Side-chain substitutions in a minibinder against a DUF2240 family protein

The target was a DUF2240 family protein, or possibly one domain of it. Its binding site lay near the C-terminus, where helices and adjoining loops presented hydrophobic side chains alongside charged ones.

Target sequence: MDLRRTVAAPFRQRGVEELGESEFVAAIAMDRRWYSPAQAKRLLDVADGEGLIDRSDDAVAPTFDVGETSIPEEFSPGEDLLRDRSAFERVLDVLTDAGHEKREAVAGINQLQSDLGVTIEAAAVVYARRQGEPVTDVAERARSELAADE

The starting design, a helical minibinder of 93 residues: NNGGELTEEEREDRENDIYLASMAAPSMYRSMGGRGSPEELSRRFLDIVNAFEIEDEEVIERALRKFLRQIGIRDERSYMRFRRILLRLMREQ

In silico complex, binder last:
Amino acid sequence: MDLRRTVAAPFRQRGVEELGESEFVAAIAMDRRWYSPAQAKRLLDVADGEGLIDRSDDAVAPTFDVGETSIPEEFSPGEDLLRDRSAFERVLDVLTDAGHEKREAVAGINQLQSDLGVTIEAAAVVYARRQGEPVTDVAERARSELAADE
Amino acid sequence: NNGGELTEEEREDRENDIYLASMAAPSMYRSMGGRGSPEELSRRFLDIVNAFEIEDEEVIERALRKFLRQIGIRDERSYMRFRRILLRLMREQ
């Protein structure tokens, strides 16, 4: 949620569907001053890993509808967005962003975990897939974590 | 969508289902203590397949093979044994 808002802002500010990487970084770091330039570059890496942008050469485009993304006037992202999220957190965010009630989702995931005898991360993926949500990209990017064996 | 050939989207969906089922099943195997008869493992694998609502037999068979390889079962004879059990269980449900 906060990550989608943070990524969407430069595109909505400029009224465009594509930005150069330098332009994106400048919008985050110079215009909005949400992050340092180094952190804004890391934001691109995090957003790419979460499937929120497509990167090609020097271009960045969102994979979601930035116009429908709610960005409160006083919104400001925290530095915690730049940390790696667990597969469970990623799946749960997909569900809540799609309008699923968090408490119900967690309860359903716990039930599937019990029923299937799988990790909570695997159960979360099963649950979201059954709800019709696109979770393959999240699962692929969190692959080693879903294996649950370090 | 051309005369029995899978579209790119359909191919992607099939690969996604194979991937998801094959990623969930090893954690089930570990929860069983890393053991189980071919019958028991096939039943639990089918439970996972059903939870993903996967109906395509080819997808299920490919996911089974991938799962078995992940738990160290790589020989064709063993795969065929599990496949026979799995297909029987599918007919019985």

All structures and binding outcomes here were computed, and none was measured in an experiment. Each round compared a variant with the parent sequence, meaning the best design up to that point. Substitutions always refer to the binder.

In round 1, A51I was very harmful to predicted binding. The alanine, in binder helix 2, had rested against target L116, and with isoleucine the complex could not be modelled reliably. A bulky, beta-branched side chain probably did not fit there.

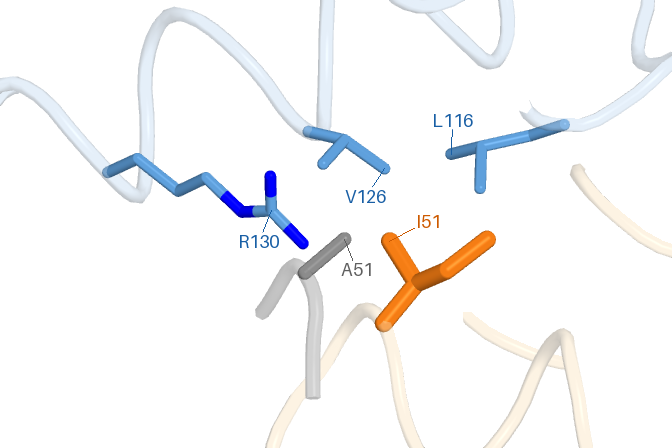
A51I, with the old side chain in gray, the new one in orange, and target L116, V126 and R130 in blue. In every panel, a dashed line is a polar contact in that particular model; the text goes by what most predictions agree on, which may be fewer bonds.

In round 2, R30V did essentially nothing to predicted binding and was not kept. The arginine in helix 1 had hydrogen-bonded to the backbone of target A147, whereas valine made no lasting contact. That bond appeared dispensable.

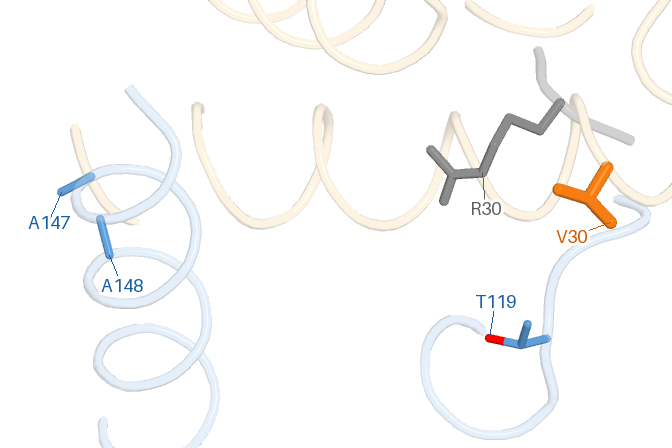
R30V with target T119, A147 and A148.

With D47F in the sequence in round 3, expected affinity was lower. The aspartate in helix 2 had only grazed target L116, and the variant had no dependable binding mode. So slight an original contact did not explain the loss.

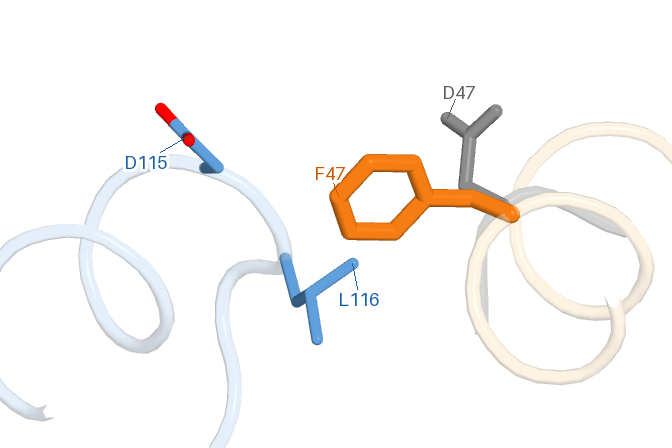
D47F, overlaid on the parent's pose, with target D115 and L116.

In round 4, R44Q did considerable harm to modelled binding. The arginine had reached from helix 2 to hydrogen-bond with the backbone of target L116, and with glutamine the binder's placement became uncertain. The shorter, neutral side chain may have been unable to maintain that link.

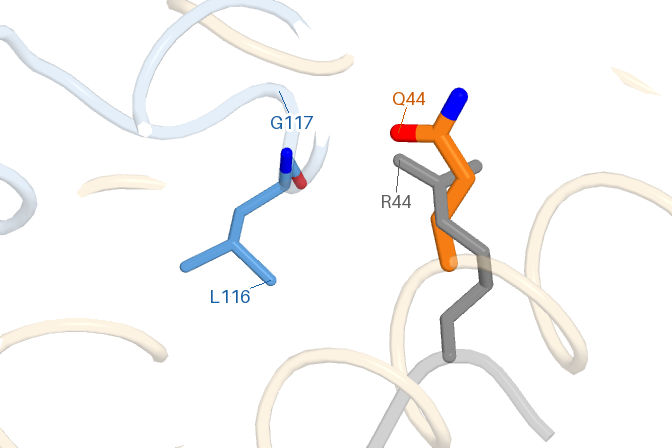
R44Q with target L116 and G117.

The L20P variant of round 5 sharply reduced predicted binding. Leucine had packed against target V125, while the proline variant yielded no convincing complex. Proline lacks a backbone amide hydrogen, so it probably distorted helix 1 as well as removing a hydrophobic contact.

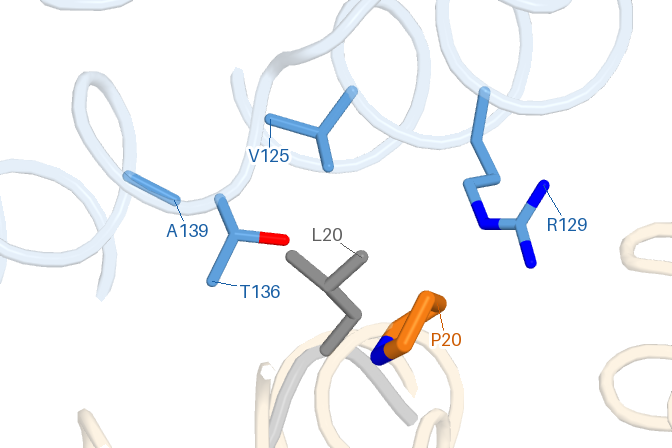
L20P, overlaid on the parent's pose, with target V125, R129, T136 and A139.

Once F52Y was introduced in round 6, computed affinity fell. The phenylalanine in helix 2 had lain against target V125, V126 and R129, but the variant could not be placed with confidence. Tyrosine adds only a hydroxyl, which was plausibly costly to bury beside two valines. The starting design remained the parent sequence.

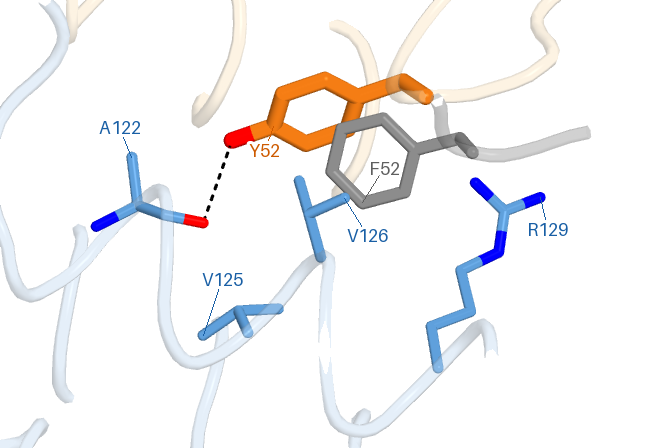
F52Y with target A122, V125, V126 and R129.

In round 7, S31V/Q70S was highly beneficial to predicted binding. In helix 1, serine 31 had touched target G117 and hydrogen-bonded to its backbone, whereas valine packed against both G117 and V118. Position 70, in helix 3, made no stable target contact before or after. Binder Y19 gained packing with target T136 and a hydrogen bond to E140, and binder L20 reached target R129. Binder S27 lost its contact with target V118 and its bond to the T119 backbone. Better nonpolar coverage of the target loop was a plausible cause, although neither substitution was tested alone. Both entered the parent sequence.

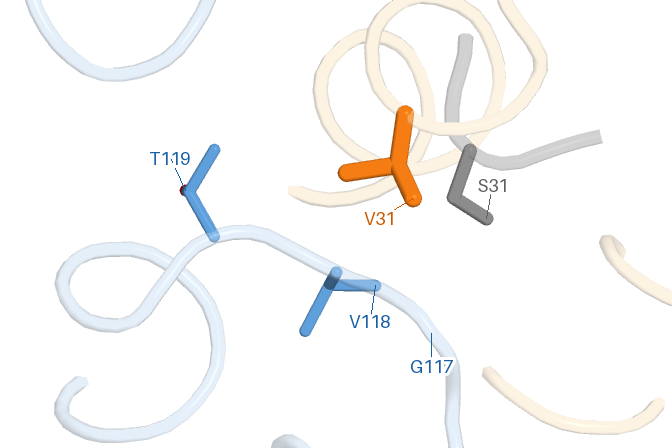
S31V with target G117, V118 and T119.

In round 8, Y19I/M23F greatly reduced modelled binding relative to the new parent. In helix 1, Y19 had contacted target T136 and E140, hydrogen-bonding to the latter, and M23 had met target R143 and L146. No reliable arrangement emerged for the variant. Losing the tyrosine's reach, replacing flexible methionine with a rigid ring, or both could have been responsible.

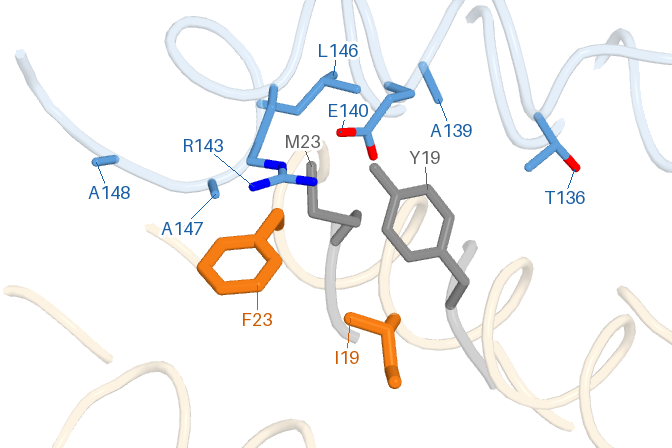
Y19I/M23F, overlaid on the parent's pose, with target T136, A139, E140, R143 and L146.

With D13L/S27T in helix 1 in round 9, expected affinity was lower. Neither residue at position 13 engaged the target steadily. Threonine 27 retained the serine's contact with target T119 and added V118. However, binder Y19 traded target T136 and the E140 hydrogen bond for packing against R143, and binder R44 lost a bond to the backbone of target G117. These losses may have outweighed the added packing.

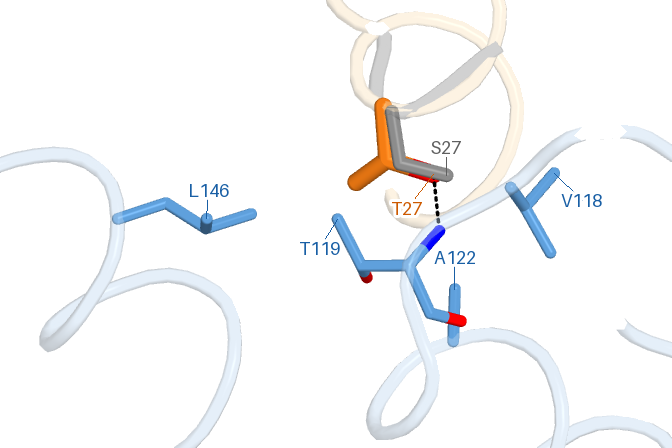
S27T with target V118, T119, A122 and L146.

In round 10, P26R benefited predicted binding. Proline had brushed target L146 and A147, and arginine touched L146 and D149 just as lightly. Binder Y19 shifted from target T136 to R143, binder M23 gained target V125, and binder L20 lost target R129 and V135. Removing a proline may have steadied helix 1, and a positive charge probably suited the nearby acidic D149. The substitution was carried forward.

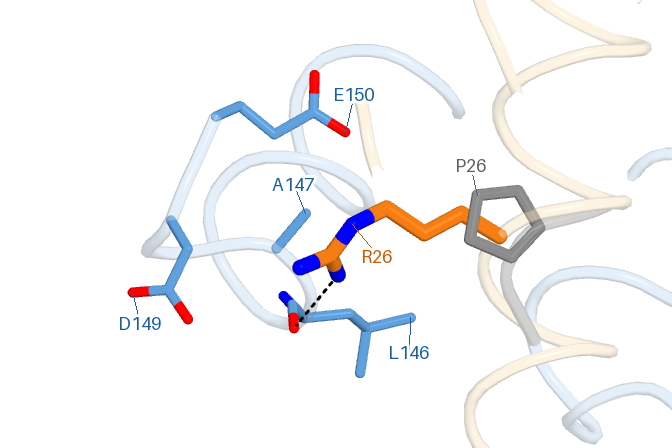
P26R with target L146, A147, D149 and E150.

The D17L variant of round 11 made almost no difference to computed binding and was set aside. In helix 1, the aspartate's salt bridge with target R129 gave way to leucine packing against the same residue. Binder D13 took over the salt bridge, which may have compensated.

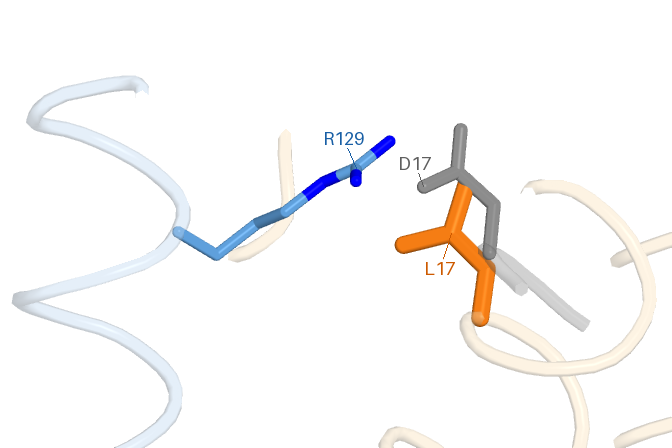
D17L with target R129.

Once N16Y/Y19W was in place in round 12, predicted affinity dropped. In helix 1, asparagine 16 had only skimmed target T136, whereas tyrosine packed against it and hydrogen-bonded to its backbone. Tryptophan 19 met target A139 and R143, as its predecessor had. The contacts did not account for the decline, and the pair was dropped.

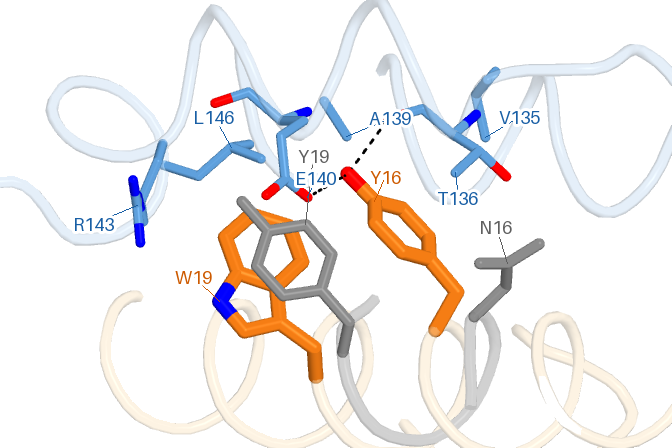
N16Y/Y19W with target V135, T136, A139, E140, R143 and L146.

In round 13, S22A was beneficial to modelled binding. Serine had made no persistent target contact, and alanine lightly touched target L146. Binder L20 gained packing with target R129 and V138, while binder K66 formed a salt bridge with target E150. Alanine favors helices more than serine does, so it may have acted indirectly by stabilizing helix 1. It joined the parent sequence.

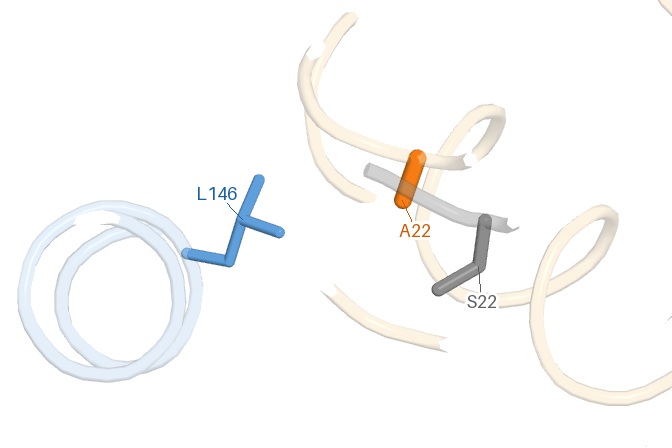
S22A with target L146.

In round 14, A51M reduced predicted binding. Where alanine had met only target L116, methionine also reached L112, V126 and R130, and its backbone hydrogen-bonded to R130. Binder L20, however, lost target R129. Together with A51I, this suggested that the position suited a small residue, even when a larger one touched more of the target.

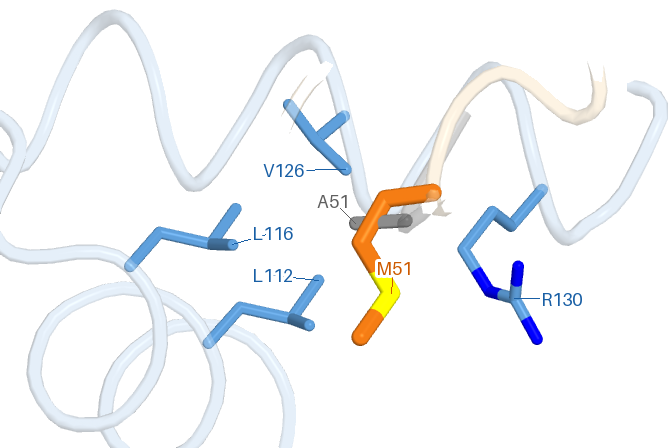
A51M with target L112, L116, V126 and R130.

With N16L in round 15, computed affinity was lower. In this parent, the asparagine had packed against target A139 and hydrogen-bonded to R143, whereas leucine leaned on R129. Binder D13 gained a salt bridge with target R129 and the binder A51 backbone bonded to target R130, but binder L20 lost target V138. A small polar residue seemed preferable here, consistent with round 12.

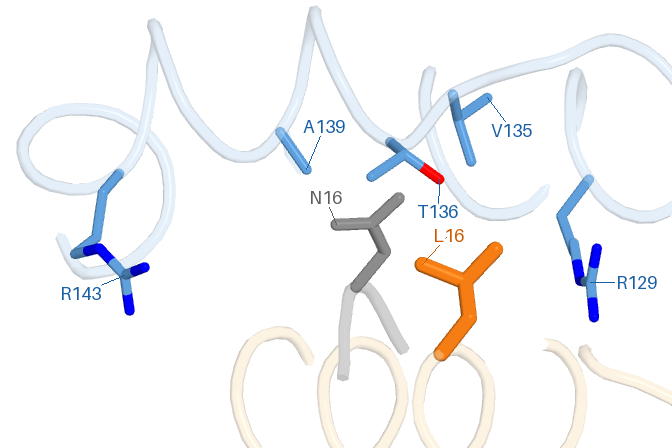
N16L with target R129, V135, T136, A139 and R143.

In round 16, A24L/M28Q was very damaging to predicted binding. In helix 1, alanine 24 had sat lightly against target V118 and A122, whereas leucine pressed on E121, A122 and V125. Methionine 28 had grazed target L116, G117 and V118, whereas glutamine lay against T119. Binder L20 lost target R129, and binder M23 lost target A122 and V125. The larger leucine may have displaced its neighbors, but the two substitutions were not separated.

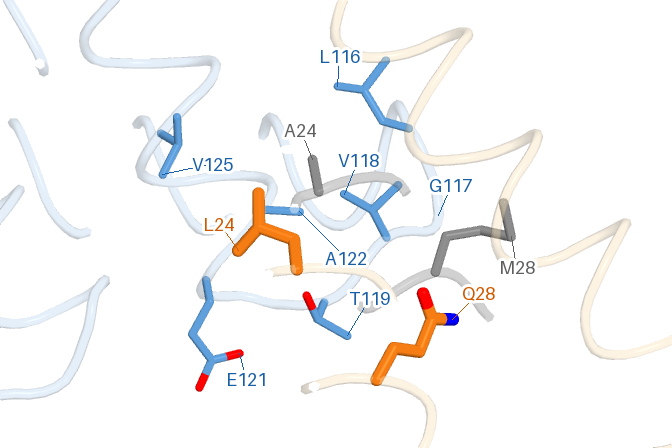
A24L/M28Q with target L116, G117, V118, T119, E121, A122 and V125.

The best design overall was the parent sequence established in round 13, carrying S22A/P26R/S31V/Q70S. Its predicted binding was far better than that of the start, and its interface was modelled with confidence.

Its sequence: NNGGELTEEEREDRENDIYLAAMAARSMYRVMGGRGSPEELSRRFLDIVNAFEIEDEEVIERALRKFLRSIGIRDERSYMRFRRILLRLMREQ

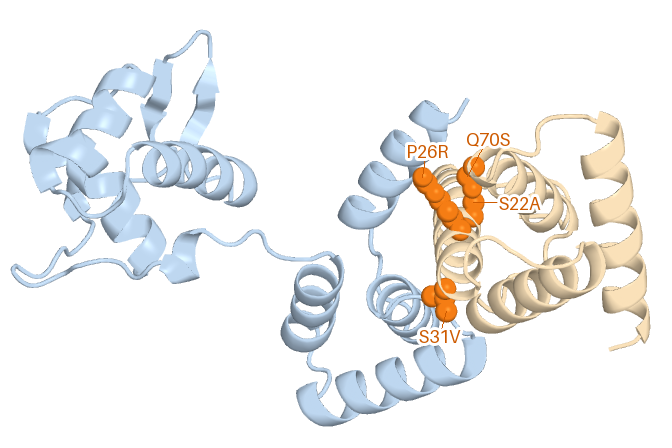
The whole final complex, with the target in pale blue, the binder in pale orange, and side chains that differ from the start as orange spheres.

The predictions favored a hydrophobic center built from two binder helices. In helix 1, L20 covered target V125, R129, V135, V138 and A139, flexible M23 met target A122, V125 and A142, and aromatic Y19 lay against target R143 and L146. In helix 2, F52 offered a nonpolar ring to target V125, V126 and R129. Binder V31, I48 and the small A51 provided nonpolar cover for target L116 through V118.

Around that center, the favored design used polar side chains. Binder N16 hydrogen-bonded to target R143, and binder S27 and R74 bonded to the backbones of target T119 and D149. Acidic binder D17 and E53 paired with target R129 and R130, while basic binder R26 and K66 paired with target D149 and E150. The models also preferred alanine at binder position 22 and arginine at 44, whereas D17 and R30 each tolerated a hydrophobic replacement.

The predictions disfavored proline at binder position 20, extra bulk at 51, a ring hydroxyl at 52, glutamine at 44, phenylalanine at 47 and leucine at 16. They also disfavored Y19I/M23F, D13L/S27T, N16Y/Y19W and A24L/M28Q, each judged as a pair. Added contacts alone were a poor guide to predicted affinity, and the models appeared to reward side chains that fitted the available space and supported the first helix.